# A minibinder for bacterial coproporphyrinogen III oxidase

Target, bacterial coproporphyrinogen III oxidase: MKIKIRKELFLAIYNNEHFSANDLKSFPLDSDEKEYLSDEYVEKKLKEMSFIGAVLSCGFDKHGDEMFSKGFMFNHIDWEVVDYDNYSEDSNYLSLKRESLLTILQDKQSALSESYSLHKRAWKHFNQLCAQHSELRPCLDQYISEHDNCRLDIKAEMLAVENAITFYKNIKQPVENGS

Starting binder: SSNLSKEQQVLLFAGIHRIVYRAISKMDKESLKQKVKDFLKDIGINVSDDLIDQLFDIAYELVKKAREEA

Structure prediction before any mutation:
Amino acid sequence: MKIKIRKELFLAIYNNEHFSANDLKSFPLDSDEKEYLSDEYVEKKLKEMSFIGAVLSCGFDKHGDEMFSKGFMFNHIDWEVVDYDNYSEDSNYLSLKRESLLTILQDKQSALSESYSLHKRAWKHFNQLCAQHSELRPCLDQYISEHDNCRLDIKAEMLAVENAITFYKNIKQPVENGS
Amino acid sequence: SSNLSKEQQVLLFAGIHRIVYRAISKMDKESLKQKVKDFLKDIGINVSDDLIDQLFDIAYELVKKAREEA
Repeated sequence: MKIKIRKELFLAIYNNEHFSANDLKSFPLDSDEKEYLSDEYVEKKLKEMSFIGAVLSCGFDKHGDEMFSKGFMFNHIDWEVVDYDNYSEDSNYLSLKRESLLTILQDKQSALSESYSLHKRAWKHFNQLCAQHSELRPCLDQYISEHDNCRLDIKAEMLAVENAITFYKNIKQPVENGS
Repeated sequence: SSNLSKEQQVLLFAGIHRIVYRAISKMDKESLKQKVKDFLKDIGINVSDDLIDQLFDIAYELVKKAREEA
């Protein structure tokens, strides 16, 4: 079963590295007639996509709006791109393209590990500069905070992926939906 | 009732794990479990409470252990 998404929302996420909910709400739907995604639709879809790892929360912009980035699962979900999406009829089930989920998770674990190491090194180097030259701290505090926050967000996702791989390997039978 | 595939259970587990990680320090275990159930209903994921309980308990203990080891 495919997961439905409005064409305009899909393209807005597909084409952008970073975006806010307000960016998505302000995106015009066509050139001849101005139509915008509703606040309720955007907010609900961002909740769904965040749950399944299709987007990741990554801080706030200068206006205080929550920022998101495209998550690694975005390219692995079996999207049904539609011209109209009645959000009350959204799919109940997770769906993947025909790929091995274990391979997807292991590739993601490798990518997250590399990104974590990069931000950890940057954070360490800025802290070393501040330790050597305390007068630089006002200039560098923002960069230290940004790399620390990125590092911590990546660590959270690394833990989720690691535990999901372990869960996958240890699961022997489908778990029953009891009544 | 229907069975979820192994892949569906893993994706559901990972999603629950993300919620638990972000909220474990903010509320008690039973409140967090109810928040997960309410969230899944809100986004239209219809699975049994027994399955949610099982996946939540596993994710909760793993996140709790990871924070204690930090």

All structures and binding outcomes here are computed predictions, not measurements.

## Target Phe51 and the helix bearing Phe167

Binder Ile19, in the first helix, rests against target Phe51. What does the swap I19N do?

Result: The variant scores below the starting design, which remains the current lead. Asn19 only grazes Phe51, and a polar amide is probably a poorer partner for the ring.

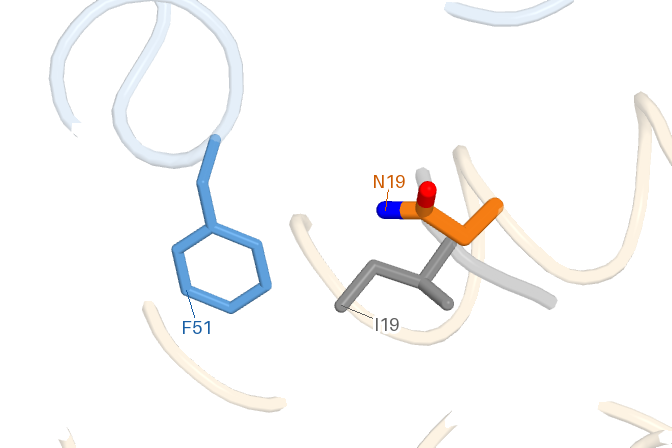
I19N beside target Phe51, with the old side chain gray, the new one orange and the target blue. Only one of the repeated predictions is pictured each time, with dashes for its possible hydrogen bonds; the text follows the consensus of the predictions, so the two can differ.

Binder Gln8 brushes target Leu94, while binder Phe13 lies against target Asn163, Ala164 and Phe167. How does Q8S/F13I fare?

Result: It is far less likely to bind, by the model, and cannot be placed reliably. Losing the broad aromatic ring is a plausible cause, though the serine may contribute.

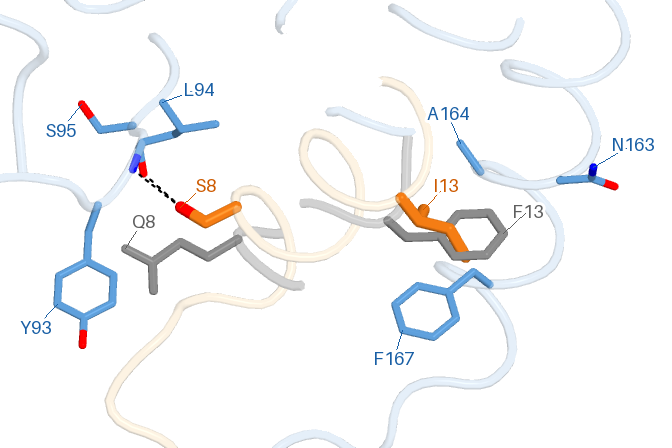
Q8S/F13I with target Tyr93, Leu94, Asn163, Ala164 and Phe167.

What about F13Y alone, which adds a hydroxyl to the ring facing target Asn163, Ala164 and Phe167?

Result: The predicted effect is negative. Tyr13 touches the same residues, so contacts do not explain the drop; partly burying a hydroxyl may be costly.

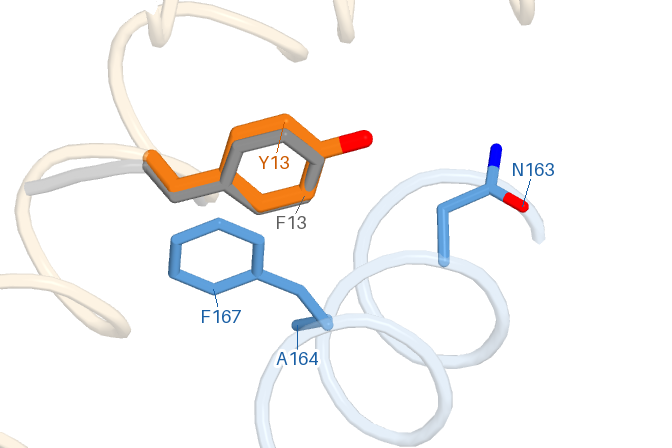
F13Y with target Asn163, Ala164 and Phe167.

## The two ends of the binder's first helix

Binder Glu7 leans on target Leu101 and Tyr168. What follows from the hydrophobic swap E7I?

Result: It scores far below the current lead, with no dependable binding geometry. The old contacts offer no clear reason, but an acidic residue may suit the start of a helix better than a β-branched one.

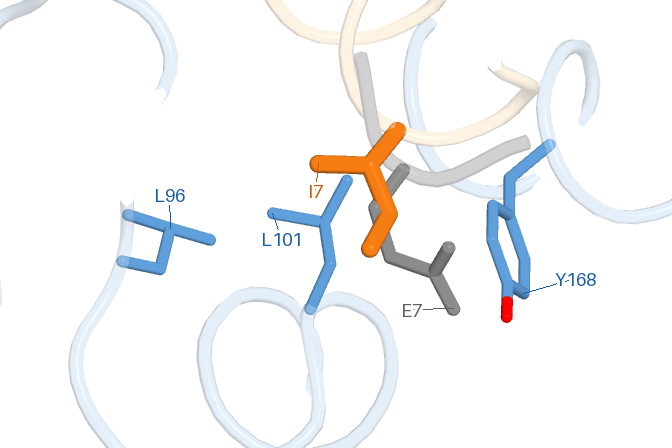
E7I with target Leu96, Leu101 and Tyr168.

Binder Leu4, in a loop, skims target Pro174. Binder His17 contacts target Leu159 and Ala160 and hydrogen-bonds to Asn163. How does L4M/H17T compare?

Result: The pair is expected to hurt greatly, and the binder's placement becomes uncertain. Threonine may be too short to replace the histidine's interactions, although neither swap is tested alone.

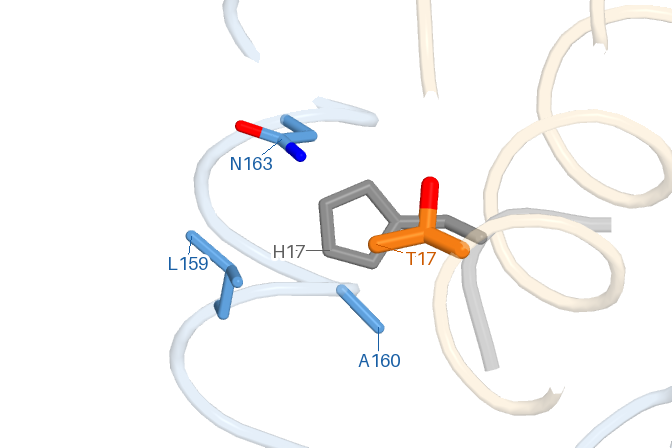
H17T with target Leu159, Ala160 and Asn163.

Binder Tyr21 covers target Ala156 and Leu159; binder Leu51, in the third helix, has no lasting target contact. What does Y21N/L51R do?

Result: This variant is inferior by the score. Asn21 hardly reaches either partner, and Arg51 finds none. Lost ring packing is the likelier cause, though it is not isolated.

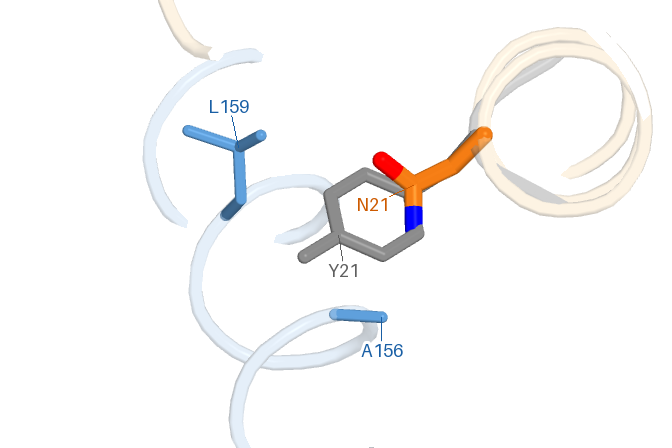
Y21N with target Ala156 and Leu159.

## Around the target's Tyr93 loop and Leu101

Binder Leu4 lightly touches target Pro174, and binder Ile58, in the third helix, meets target Phe167. Does L4F/I58L matter?

Result: It scores about level with the current lead and is not kept. Phe4 settles against target Tyr93 and Leu58 still meets Phe167, with no evident net gain.

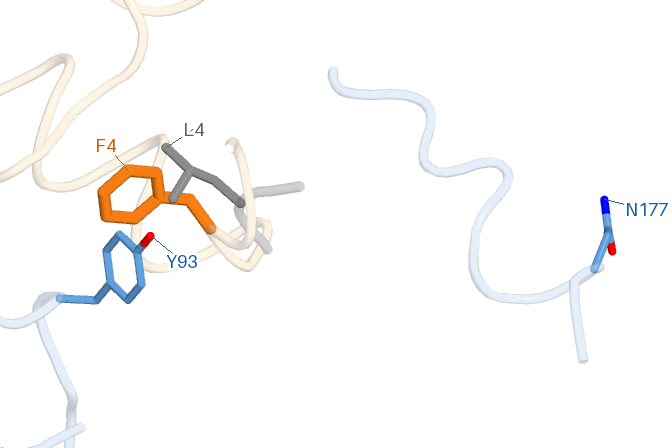
L4F with target Tyr93 and Asn177.

Binder Glu7 contacts target Leu101 and Tyr168, and binder Leu11 nestles among target Leu94, Leu96 and Leu101. What comes of E7R/L11E?

Result: The predicted effect is strongly negative, and no trustworthy arrangement emerges. Burying a carboxylate among leucines is probably costly, and the charge reversal at binder position 7 may add to it.

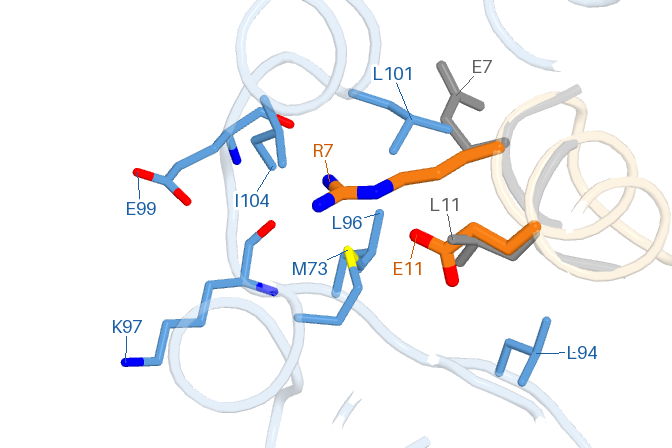
E7R/L11E overlaid on the earlier design's pose, with target Met73, Leu94, Leu96 and Leu101.

Binder Gln8 makes only glancing contact with target Leu94. How does Q8L fare?

Result: The predicted effect is neutral, so Gln8 stays. Leu8 sits more fully against Leu94, which suggests that extra hydrophobic contact here is worth little.

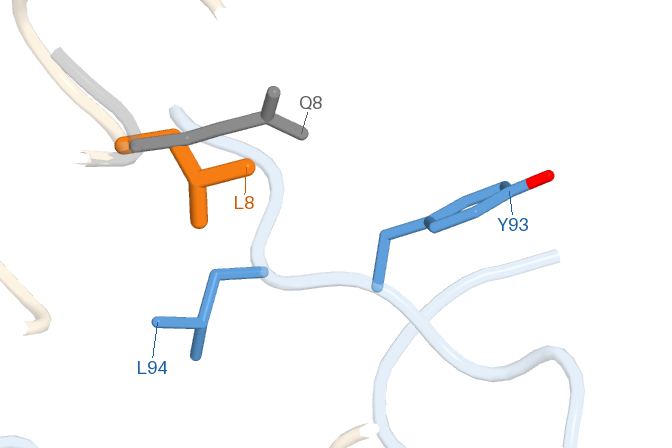
Q8L with target Tyr93 and Leu94.

Binder Ser1 has no regular partner, whereas binder Val10 touches target Leu101, Ala164, Phe167 and Tyr168. What does S1M/V10A do?

Result: It is about as likely to bind, by the model, and is not adopted. Met1 stays free and Ala10 retains only Tyr168. Two new contacts may compensate: binder Glu7 hydrogen-bonds to target Tyr168, and binder Gln9 meets target Phe167.

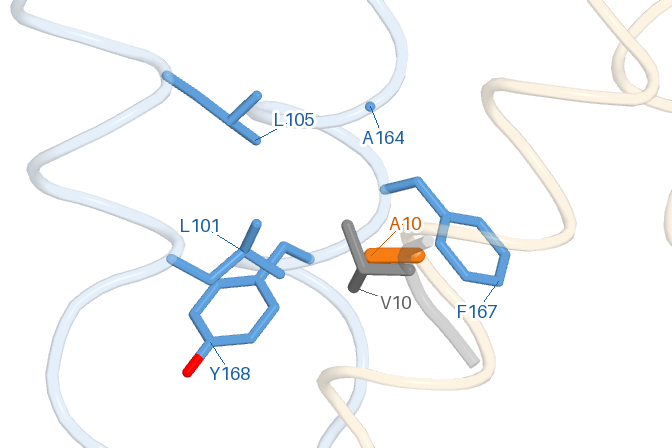
V10A with target Leu101, Ala164, Phe167 and Tyr168.

Binder Ser2 makes no consistent target contact, and binder Leu12 lies against target Phe51. How does S2K/L12T compare?

Result: It is superior by the score and becomes the current lead. Thr12 hydrogen-bonds to target Tyr93, and binder Gln8 now rests on that ring. Lys2 has no steady partner, so the threonine is the more plausible contributor, though this is unproven.

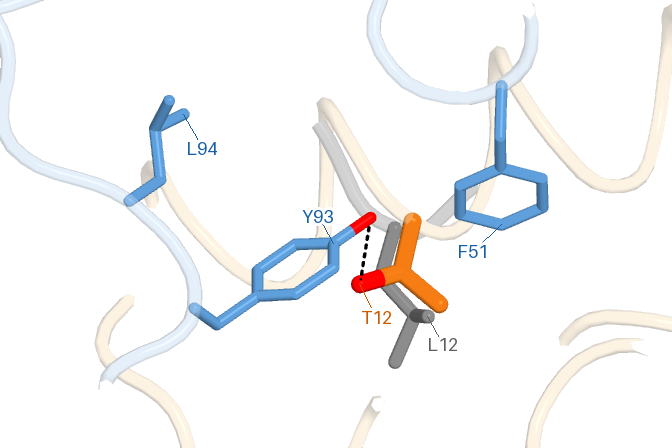
L12T with target Phe51, Tyr93 and Leu94.

## The middle of the binder's first helix and its surroundings

Binder Phe13 spans target Asn163, Ala164 and Phe167. Binder Arg18, although near the like charge of target Lys108, forms a salt bridge with target Glu157 and a hydrogen bond to the target's Phe51 backbone. What does F13L/R18H do?

Result: It scores far below the current lead. Leu13 keeps only Phe167, and His18 scarcely reaches Glu157. Binder Ala66 leaves target Leu159, while binder Ile43 gains a backbone hydrogen bond to target Tyr87. Reduced packing and the missing arginine interactions could both be responsible.

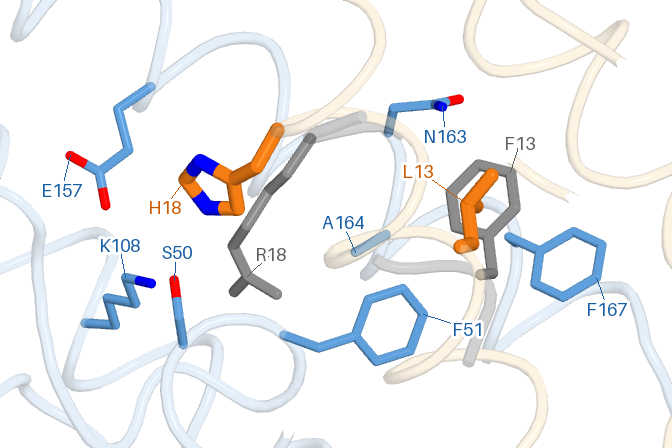
F13L/R18H with target Phe51, Lys108, Glu157, Asn163, Ala164 and Phe167.

Binder Gly15 just brushes target Phe51. What happens when G15A adds a methyl group?

Result: The swap is expected to hurt. Ala15 contacts Phe51, but binder Ile16 and Ile19 lose that ring, and binder Gln8 loses target Tyr93. Glycine probably leaves room for Phe51 to lie close to the helix.

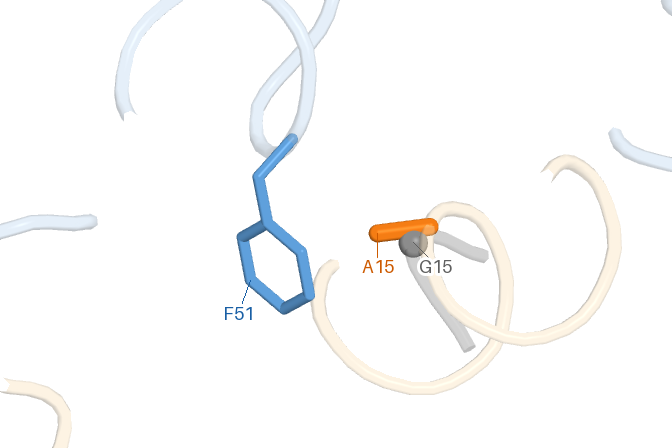
G15A with target Phe51.

In the current lead, binder Leu11 touches target Leu94 and Leu101. How does the isomeric swap L11I fare?

Result: The predicted effect is positive, making this variant the current lead. Ile11 keeps both partners and adds target Ile52 and Leu96, so its branching seems to fit the patch better. Elsewhere, binder Gln8 hydrogen-bonds to the target's Tyr93 backbone, binder Asp42 forms a salt bridge with target Lys44, and the binder's Ile43 backbone hydrogen-bonds to target Tyr87.

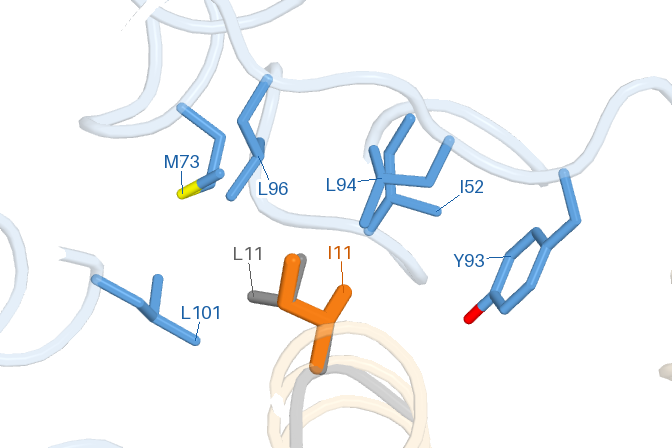
L11I with target Ile52, Met73, Leu94, Leu96 and Leu101.

Binder Gly15 still only grazes target Phe51. What does G15V do?

Result: The variant is far inferior by the score. Val15 meets Phe51, but binder Ile16 loses that contact, and binder Arg18 and Gln8 lose their hydrogen bonds to the target backbone. As with alanine, added bulk appears to wedge the surfaces apart.

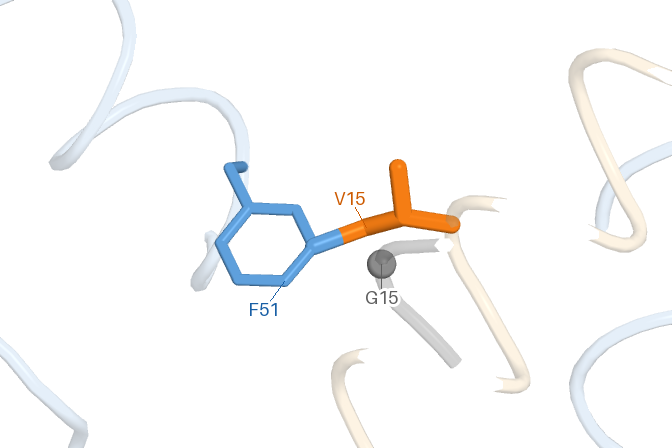
G15V with target Phe51.

Binder Phe13 sits against target Asn163, Ala164 and Phe167, and binder Asp42, in the second helix, pairs with target Lys44. What comes of F13N/D42G?

Result: It is much less likely to bind, by the model, and has no reliable docked position. Losing the ring, losing the salt bridge and loosening a helix with glycine could each contribute.

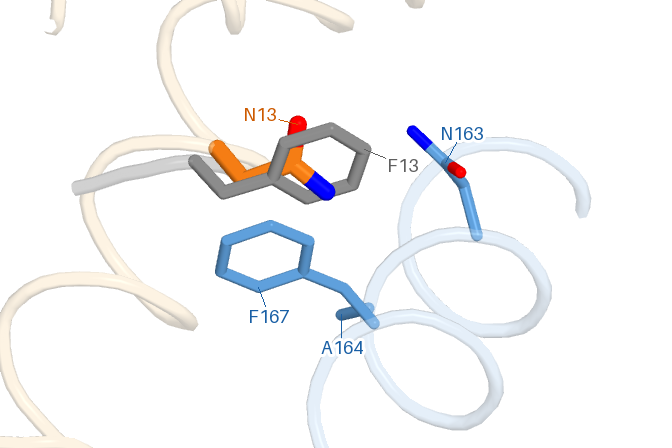
F13N with target Asn163, Ala164 and Phe167.

Binder Glu7 now rests on target Leu101, and binder Ala14 only just reaches target Ala160 and Ala164. How does E7D/A14L compare?

Result: It scores above the current lead and replaces it. Asp7 touches target Leu96 and Leu101, while Leu14 fits against target Ala160, Val161 and Ala164. Binder Gln8 loses its hydrogen bond to the target's Tyr93 backbone, and binder Ile43 leaves target Phe51. Filling space beside the small alanines may outweigh those losses, but neither swap can be credited alone.

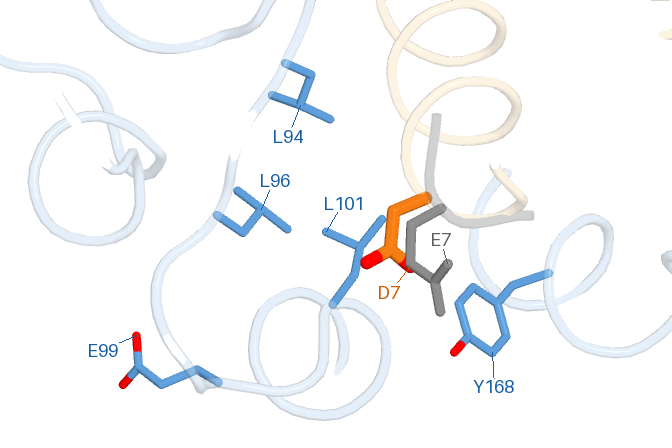
E7D with target Leu96, Leu101 and Tyr168.

## The whole interface

The best design overall carries S2K/E7D/L11I/L12T/A14L. It scores far above the start, and its interface is predicted with confidence.

Final binder: SKNLSKDQQVITFLGIHRIVYRAISKMDKESLKQKVKDFLKDIGINVSDDLIDQLFDIAYELVKKAREEA

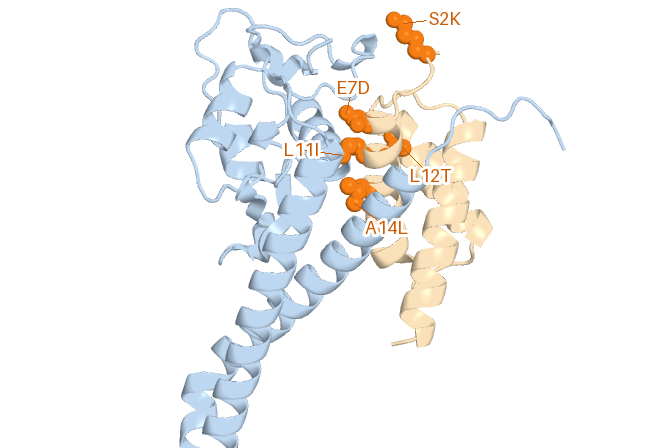
The final complex, with the target pale blue, the binder pale orange and side chains that differ from the start as orange spheres.

The predictions favor a binder whose first helix carries most of the interface. Against the target helix running from Ala156 to Tyr168, they prefer phenylalanine at binder position 13: every variant replacing it scores lower, even with tyrosine. Paired swaps also support leucine at binder position 14, a hydrogen-bonding histidine at 17, a salt-bridging arginine at 18 and an aromatic ring at 21.

Near the target's Tyr93 loop, the favored binder has isoleucine at 11 and, less certainly, a hydrogen-bonding threonine at 12 and an acidic residue at 7. Around target Phe51, it has glycine at 15 to leave room and a hydrophobic side chain at 19.

Binder positions 4, 8 and 10 tolerate some change, but added hydrophobic contact at 4 or 8 shows no predicted gain. The predictions argue against bulk at binder position 15, asparagine at 19, isoleucine at 7 and, probably, a charge at 11.